A binder for this site on the tail assembly chaperone of Kitasatospora cheerisanensis KCTC 2395 faces a problem of mixed chemistry. The surface is mostly helical, with methionines, leucines and valines lying among glutamines and charged side chains. Covering nonpolar groups is generally favorable, but taking water away from polar ones has a cost unless they find new partners.

The target sequence is: MTNTPVSLAGLMQEAEQTYTGLPIELRAGGTATLLNPVMLDDETREHAVELMAALDAADGTSIGDQVDAVRTALVSVADDQDAVHEEIRDWPVPALLLVLQHYMKAVQLGEASSSSS

The starting minibinder has 69 residues: SREFMEFLARISPRLGNSLLAYIIEQLEEVDEEDEEKREELKTALSIVIDFLEFVDEFKEEMKKEEENN

Here is the predicted structure of the unmutated complex.
Amino acid sequence: MTNTPVSLAGLMQEAEQTYTGLPIELRAGGTATLLNPVMLDDETREHAVELMAALDAADGTSIGDQVDAVRTALVSVADDQDAVHEEIRDWPVPALLLVLQHYMKAVQLGEASSSSS
Amino acid sequence: SREFMEFLARISPRLGNSLLAYIIEQLEEVDEEDEEKREELKTALSIVIDFLEFVDEFKEEMKKEEENN
Repeated sequence: MTNTPVSLAGLMQEAEQTYTGLPIELRAGGTATLLNPVMLDDETREHAVELMAALDAADGTSIGDQVDAVRTALVSVADDQDAVHEEIRDWPVPALLLVLQHYMKAVQLGEASSSSS
Repeated sequence: SREFMEFLARISPRLGNSLLAYIIEQLEEVDEEDEEKREELKTALSIVIDFLEFVDEFKEEMKKEEENN
């Protein structure tokens, strides 16, 4: 029999299952997701590039700048940036590092799932 | 996305080493009698060390994928 028609919604759902992000439960209620970079729109991806540059620059500066860079990084990949910003603004440094580690792991696992050969 | 993951692999050990140095400095400053703060800092130290080890594994996994492609 012939192929079933594809839809944008179905393709987007398939992409979300392939390029996983990291969901974060919000104390204010609900969930936000730190998105896999593949799932970012162009504007958000541009801000993420600026974040990478800021994070790279922070290595040679004060620890405070590096902490700010981590918070900025996490917010810049969020599907709800205001919500994530409000949630993590008072997280201690170890929590920020842990969520960054979880995010990198989630992105890595999503990349591994989409790799074929 | 490969470019993004390579960036994370490059920047993450620098961040981890900076945080390691910071936590060690904080451990030297904390009052030895402040058990709660000392335990918090030791937990943070363990987290940073685990993070750096994870970054090494992350970089190794990227190398494997590159060689398999």

The binder meets the target with two helices. Each variant mutates the binder and is compared with the parent sequence, meaning the best design so far. All structures and binding effects described here are computed predictions, not measurements.

## Met5 to Lys

Mutating Met5 to Lys, in the first helix, leaves predicted affinity about the same. Methionine rests against the target's Val107, whereas lysine forms a salt bridge with the target's Glu111. The ion pair seems to be an even trade for a modest hydrophobic contact, and the parent sequence keeps Met5.

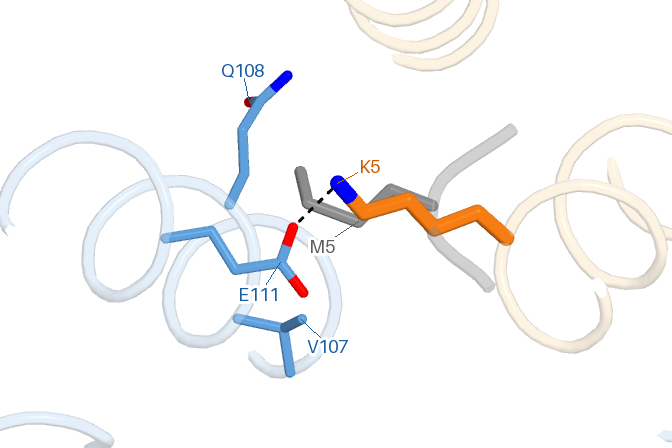
Met5 to Lys, with the old side chain in gray, the new one in orange, and target residues Val107, Gln108 and Glu111 in blue. These views use one predicted model apiece and draw its polar contacts as dashes; only those that persist from model to model count as bonds in the text.

## Leu15 to His

The variant with Leu15 to His comes out far behind in the prediction. From the first helix, leucine reaches the target's Val70 and Leu97. The histidine variant cannot be placed reliably, so its contacts are unknown, but a polar ring is probably a poor match for these aliphatic neighbors.

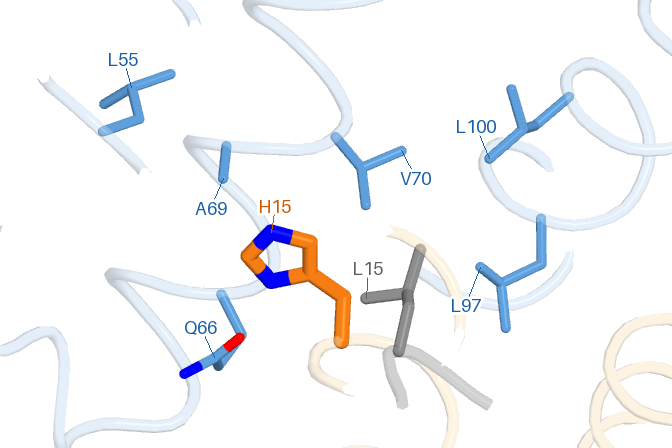
Leu15 to His among target residues including Leu55, Val70, Leu97 and Leu100.

## Glu61 to Arg

Glu61 to Arg reverses a charge in the second helix, and predicted affinity holds roughly steady. Both side chains lie against the target's Gln108, and arginine adds a hydrogen bond to it. Such a bond may gain little when water can serve the same role. Glu61 stays.

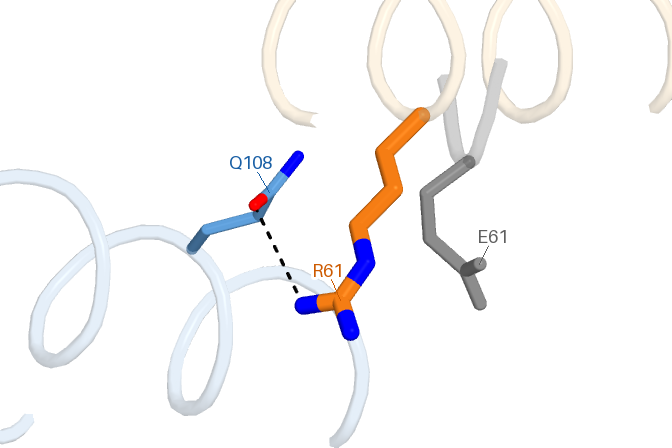
Glu61 to Arg beside the target's Gln108.

## Arg14 to Gln

With Arg14 to Gln, in the first helix, the variant comes out about level in the prediction. Arginine lies against the target's Asp59, while glutamine only grazes the target's Gln66. In this parent sequence the arginine apparently contributes little that glutamine cannot replace. The mutation is not kept.

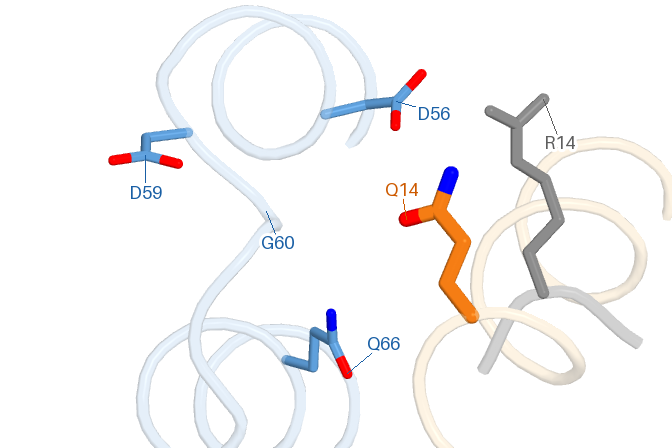
Arg14 to Gln with target residues Asp56, Asp59 and Gln66.

## Phe7 to Asn

Predicted affinity increases with Phe7 to Asn, also in the first helix. Phenylalanine contacts the target's Met52 and Asp56, and asparagine keeps only Met52. Nearby, however, the binder gains contacts: Ser1 with target Val38, Glu3 with target Val49, and Met5 with target Pro37. Removing the bulky ring may let the start of the helix settle closer to the target. This variant becomes the parent sequence.

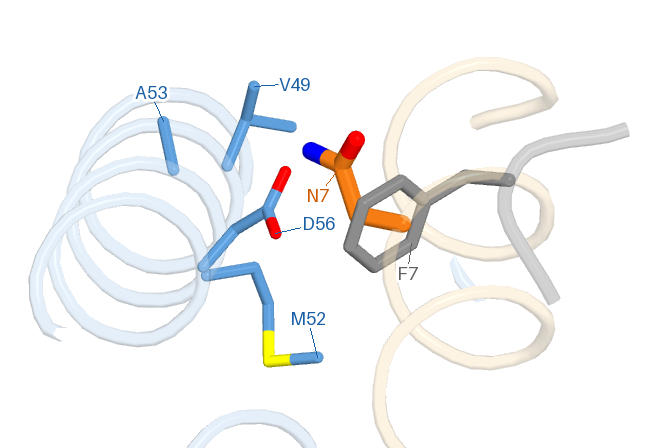
Phe7 to Asn near the target's Val49, Met52, Ala53 and Asp56.

## Met5 to Lys with Asn7

When Met5 to Lys is made in the new parent sequence, predicted affinity decreases sharply. Methionine now nestles among the target's Pro37, Tyr103, Met104 and Val107, of which lysine merely brushes Val107. The binder's Ser1 also loses target Pro37 and Val38, and its Leu8 loses target Leu100. A mutation that was neutral becomes costly, probably because methionine now has a larger hydrophobic role.

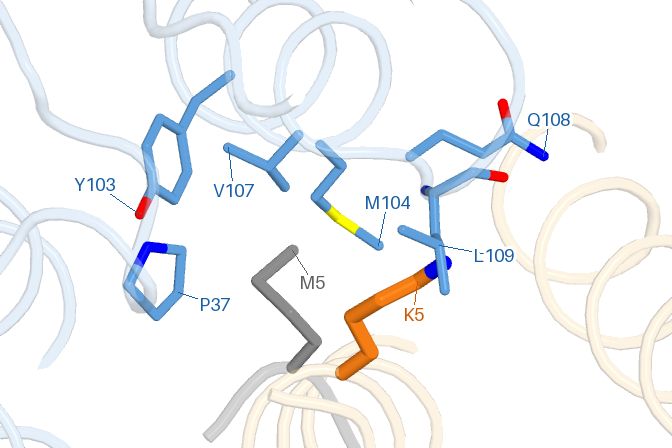
Met5 to Lys with target residues including Pro37, Tyr103, Met104 and Val107.

## Asp50 to Asn

Asp50 to Asn, in the second helix, makes no appreciable difference to predicted affinity. Either side chain has only a glancing contact with the target's Gln101, which suggests that this charge is peripheral to the interface. The parent sequence retains Asp50.

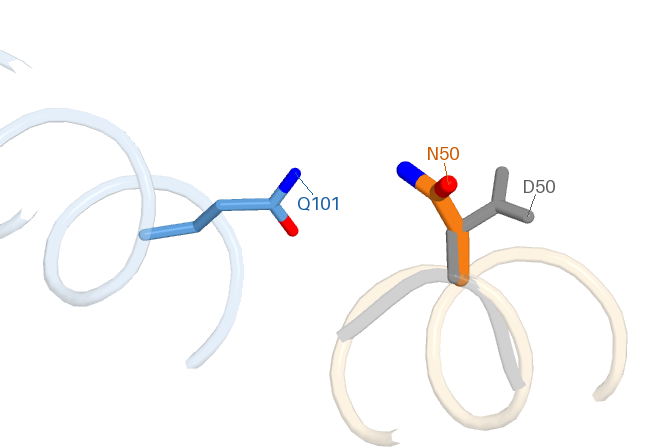
Asp50 to Asn and the target's Gln101.

## Asn7 to Leu

Changing Asn7 to Leu gives a variant that comes out ahead in the prediction. Where asparagine touches only the target's Met52, leucine also reaches Ala53 and Asp56, and the binder's Phe4 gains a contact with target Ala73. Taken together, the residues tried here suggest that nonpolar surface helps, provided it comes without the bulk of an aromatic ring. Leu7 is carried forward.

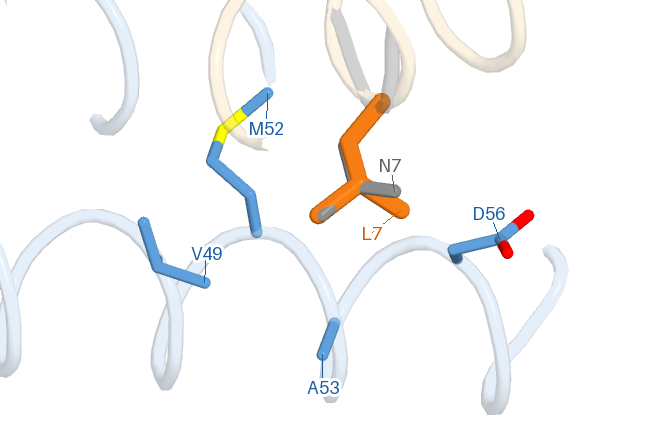
Asn7 to Leu near the target's Val49, Met52, Ala53 and Asp56.

## Met5 to Lys with Leu7

With Leu7 in place, Met5 to Lys decreases predicted affinity. Lysine forms a salt bridge with the target's Glu111 but abandons methionine's contacts with target Pro37, Tyr103, Met104 and Val107. The binder's Leu8 also loses target Leu100 and Tyr103. Other contacts appear, including those of binder Phe4 and Leu7 with target Val49, but they do not seem to repay the lost packing.

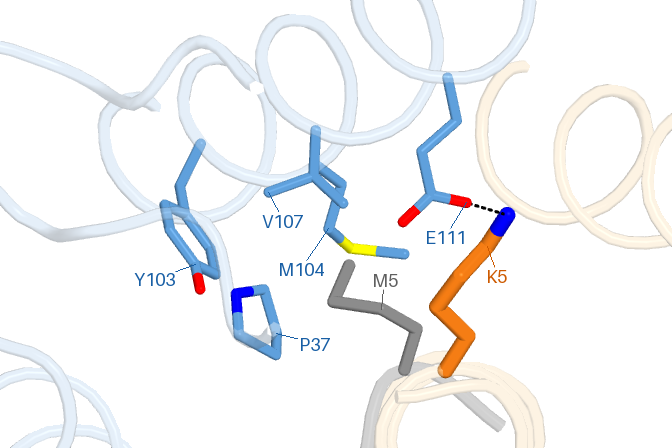
Met5 to Lys with the target's Pro37, Tyr103, Met104, Val107 and Glu111.

## Val48 to Thr

Val48 to Thr, in the second helix, comes out ahead in the prediction. Valine hardly reaches the target's Leu97, while the similarly shaped threonine sits against it. Elsewhere, binder Arg14 gains target Gln66, binder Leu15 gains target Val93, and binder Val55 gains target Met104, although binder Leu19 loses target Ile63 and Leu97.

The contacts show no role for the new hydroxyl group, so the benefit may come from a small shift in how both helices sit. Thr48 joins the parent sequence.

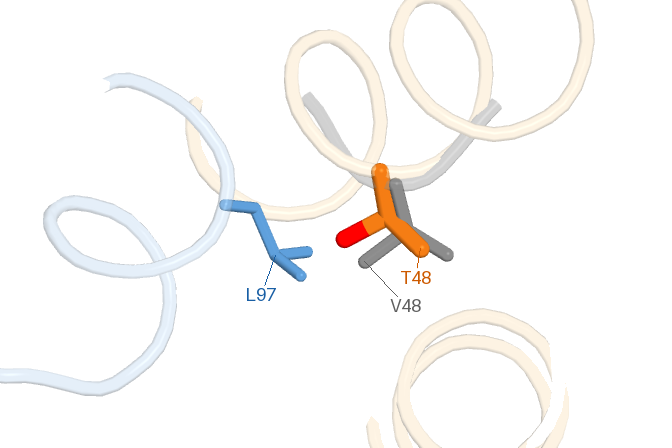
Val48 to Thr beside the target's Leu97.

## Met5 to Lys with Leu7 and Thr48

In this background, Met5 to Lys comes out far behind in the prediction. Lysine again leaves the target patch of Pro37, Tyr103, Met104 and Val107, and here it touches target Glu111 without a salt bridge. Despite some new contacts nearby, binder Phe4 loses target Ala73, and binder Leu8 loses target Leu100 and Tyr103. Methionine appears to support its neighbors' packing as well as its own.

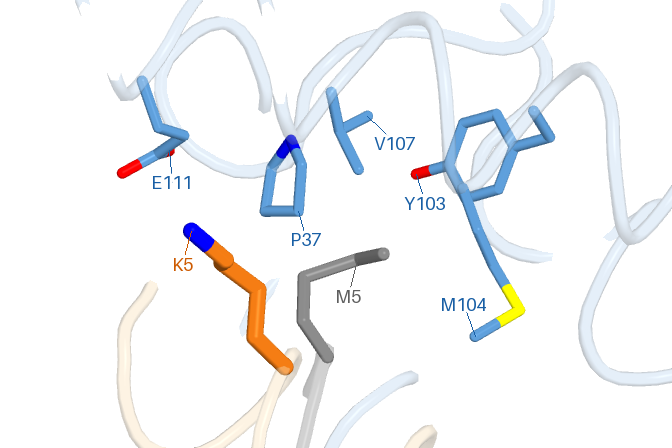
Met5 to Lys amid target residues Pro37, Tyr103, Met104, Val107 and Glu111.

## Phe51 to Leu

Predicted affinity decreases greatly with Phe51 to Leu, in the second helix. Leucine keeps the ring's contacts with the target's Leu97 and Leu100 and adds Gln101, so the local contacts do not explain the loss. Packing shifts elsewhere, however, with binder Arg14, Leu15 and Thr48 losing target Gln66, Val93 and Leu97, respectively. The larger, flat ring may be needed to hold the helices in position.

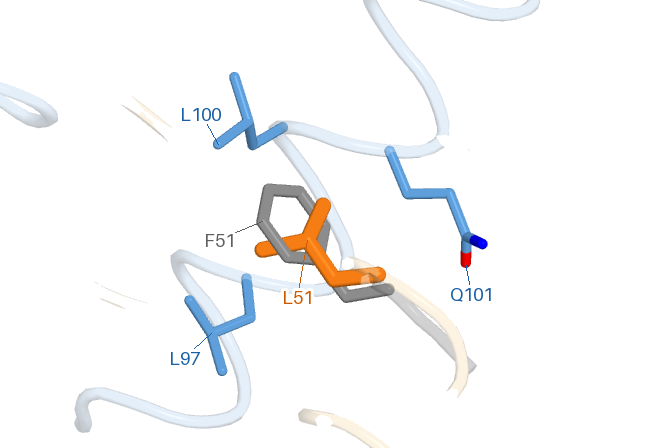
Phe51 to Leu with the target's Leu97, Leu100 and Gln101.

## Phe58 to Ser

Farther along the second helix, Phe58 to Ser comes out behind in the prediction. Phenylalanine covers the target's Met104 and Gln108, whereas serine offers only a hydrogen bond to Gln108. The binder's Val55 also parts from target Met104. The new bond probably cannot make up for uncovering that methionine.

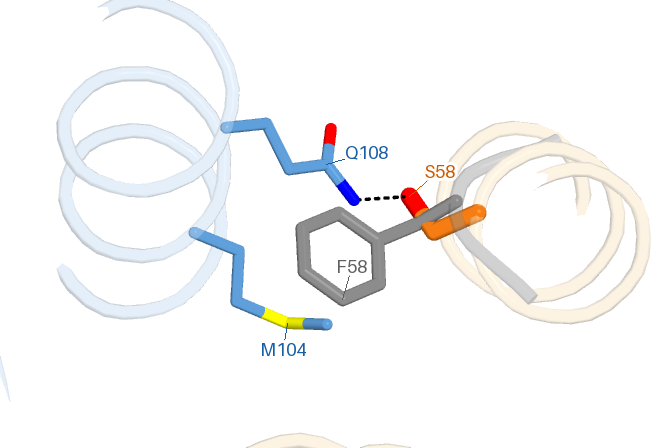
Phe58 to Ser beside target residues Met104 and Gln108.

## Glu3 to Asp

Shortening Glu3 to Asp, near the start of the first helix, leaves predicted affinity essentially unchanged. Both side chains touch the target's Val49 and carry the same charge, so the difference in length seems unimportant. Glu3 is retained.

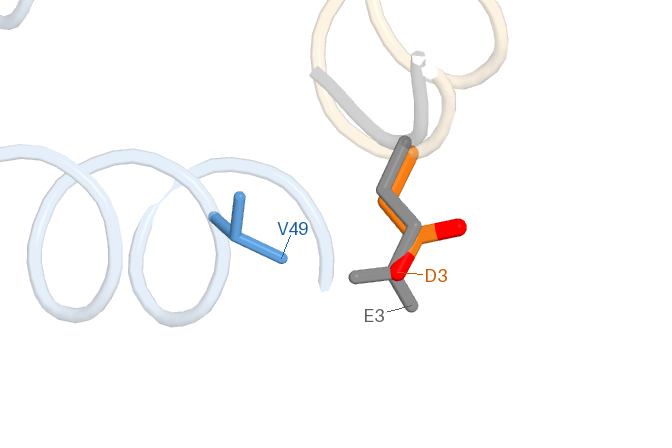
Glu3 to Asp next to the target's Val49.

## Leu8 to Phe

Leu8 to Phe, in the first helix, brings a large decrease in predicted affinity. Leucine fits among the target's Met52, Leu100, Tyr103 and Met104, and phenylalanine keeps all but Met104. Among other shifts, binder Phe4 loses target Ala73 and binder Met5 loses target Pro37. A likely reading is that the ring is too large for this space and displaces its neighbors.

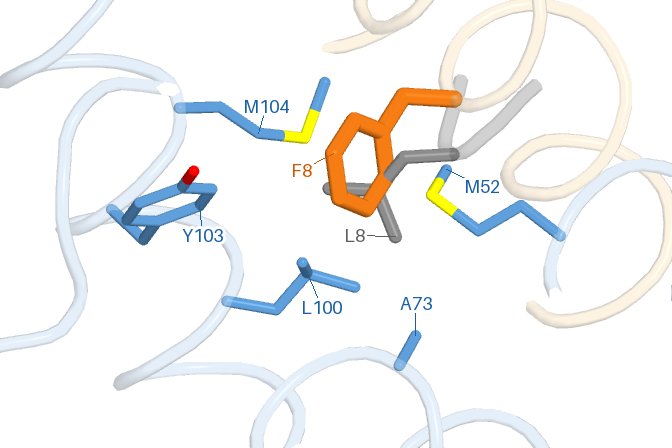
Leu8 to Phe among the target's Met52, Ala73, Leu100, Tyr103 and Met104.

## Phe54 to Lys

The variant carrying Phe54 to Lys comes out behind in the prediction. From the second helix, phenylalanine spans the target's Gln101, Met104 and Lys105, while lysine reaches only Gln101. Lost nonpolar coverage is a plausible cause, and a positive charge near target Lys105 may add to the cost.

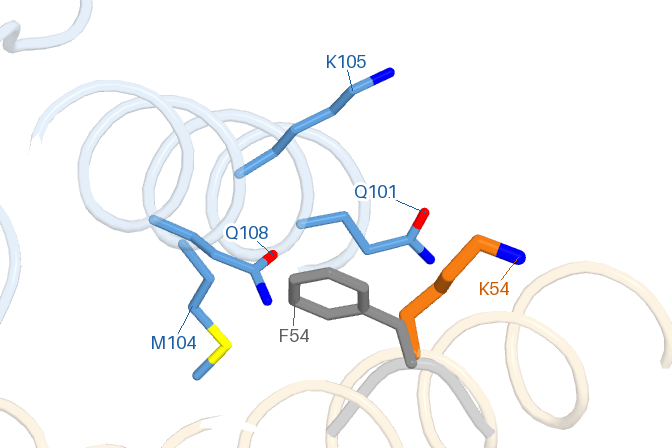
Phe54 to Lys with target residues Gln101, Met104, Lys105 and Gln108.

## Phe4 to Trp

Enlarging Phe4 to Trp, in the first helix, decreases predicted affinity steeply. Both rings contact the target's Pro37, Ala48, Met52, Ala73 and Val77. The losses appear next door, where binder Met5 separates from target Pro37, Tyr103 and Met104. Tryptophan may occupy the same pocket while propping the adjacent part of the helix away.

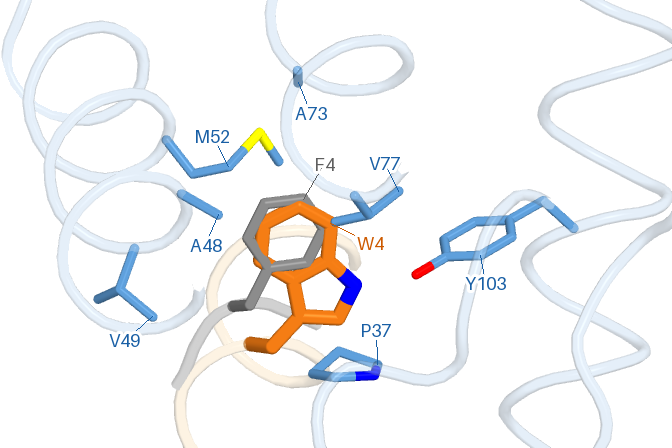
Phe4 to Trp among target residues including Pro37, Ala48, Met52, Ala73 and Val77.

## Arg14 to Ala

Arg14 to Ala comes out far behind in the prediction. In this parent sequence, arginine forms salt bridges with the target's Asp56 and Asp59, donates a hydrogen bond to the Asp56 backbone, and lies against Asp59 and Gln66. Alanine keeps only the Gln66 contact. Glutamine was tolerated here in the starting design, where arginine lacked this polar network, so the network's loss probably explains the cost, although alanine's smaller size may also matter.

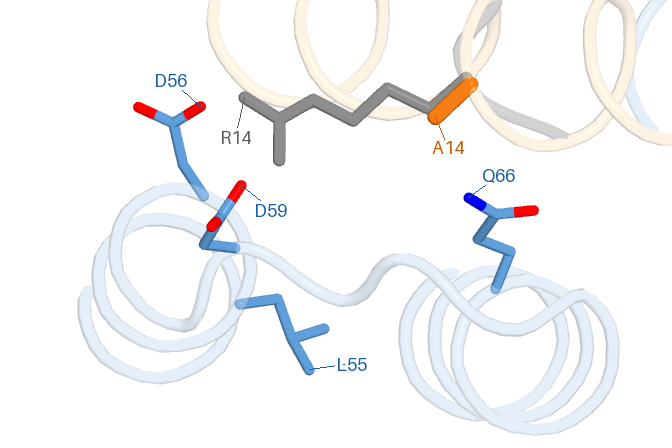
Arg14 to Ala with the target's Leu55, Asp56, Asp59 and Gln66.

## What the target asks of a binder

The best design carries Phe7 to Leu, reached by way of Asn, and Val48 to Thr. It comes out far ahead of the starting design in the prediction, and its interface is modelled with confidence.

Its sequence is: SREFMELLARISPRLGNSLLAYIIEQLEEVDEEDEEKREELKTALSITIDFLEFVDEFKEEMKKEEENN

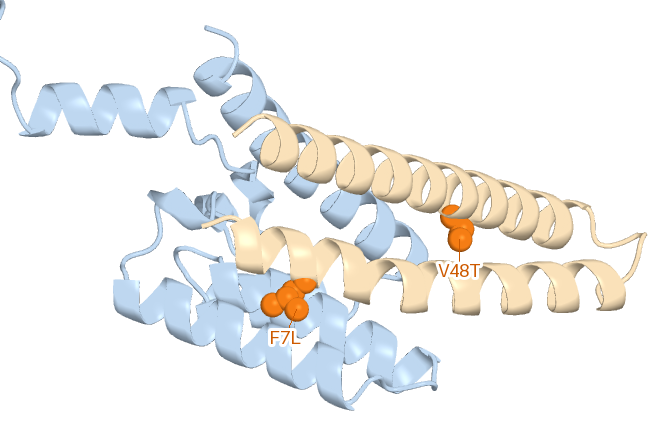
The final complex, with the target in pale blue, the binder in pale orange, and side chains that differ from the start as orange spheres.

The predictions favor a closely fitted hydrophobic face. On the binder's first helix, that means Phe4, Met5, Leu7 and Leu8 against the target surface around Pro37, Met52, Tyr103 and Met104, with binder Leu15 against target Val70 and Leu97. On the second helix, they favor aromatic rings at positions 51, 54 and 58, along the target helix from Leu97 to Gln108, and threonine over valine at position 48.

The polar side chain with the clearest predicted partners and value is the binder's Arg14, paired with target Asp56 and Asp59. Binder positions 3, 50 and 61 tolerate the polar substitutions tried.

The predictions argue against bulkier side chains at binder positions 4, 7 and 8, histidine at 15, leucine at 51, and lysine at 54. They also disfavor giving up established nonpolar packing for a salt bridge or hydrogen bond, as at positions 5 and 58. Because a side chain's role can grow as the interface shifts, a mutation predicted to be harmless in one parent sequence needs to be judged again in the next.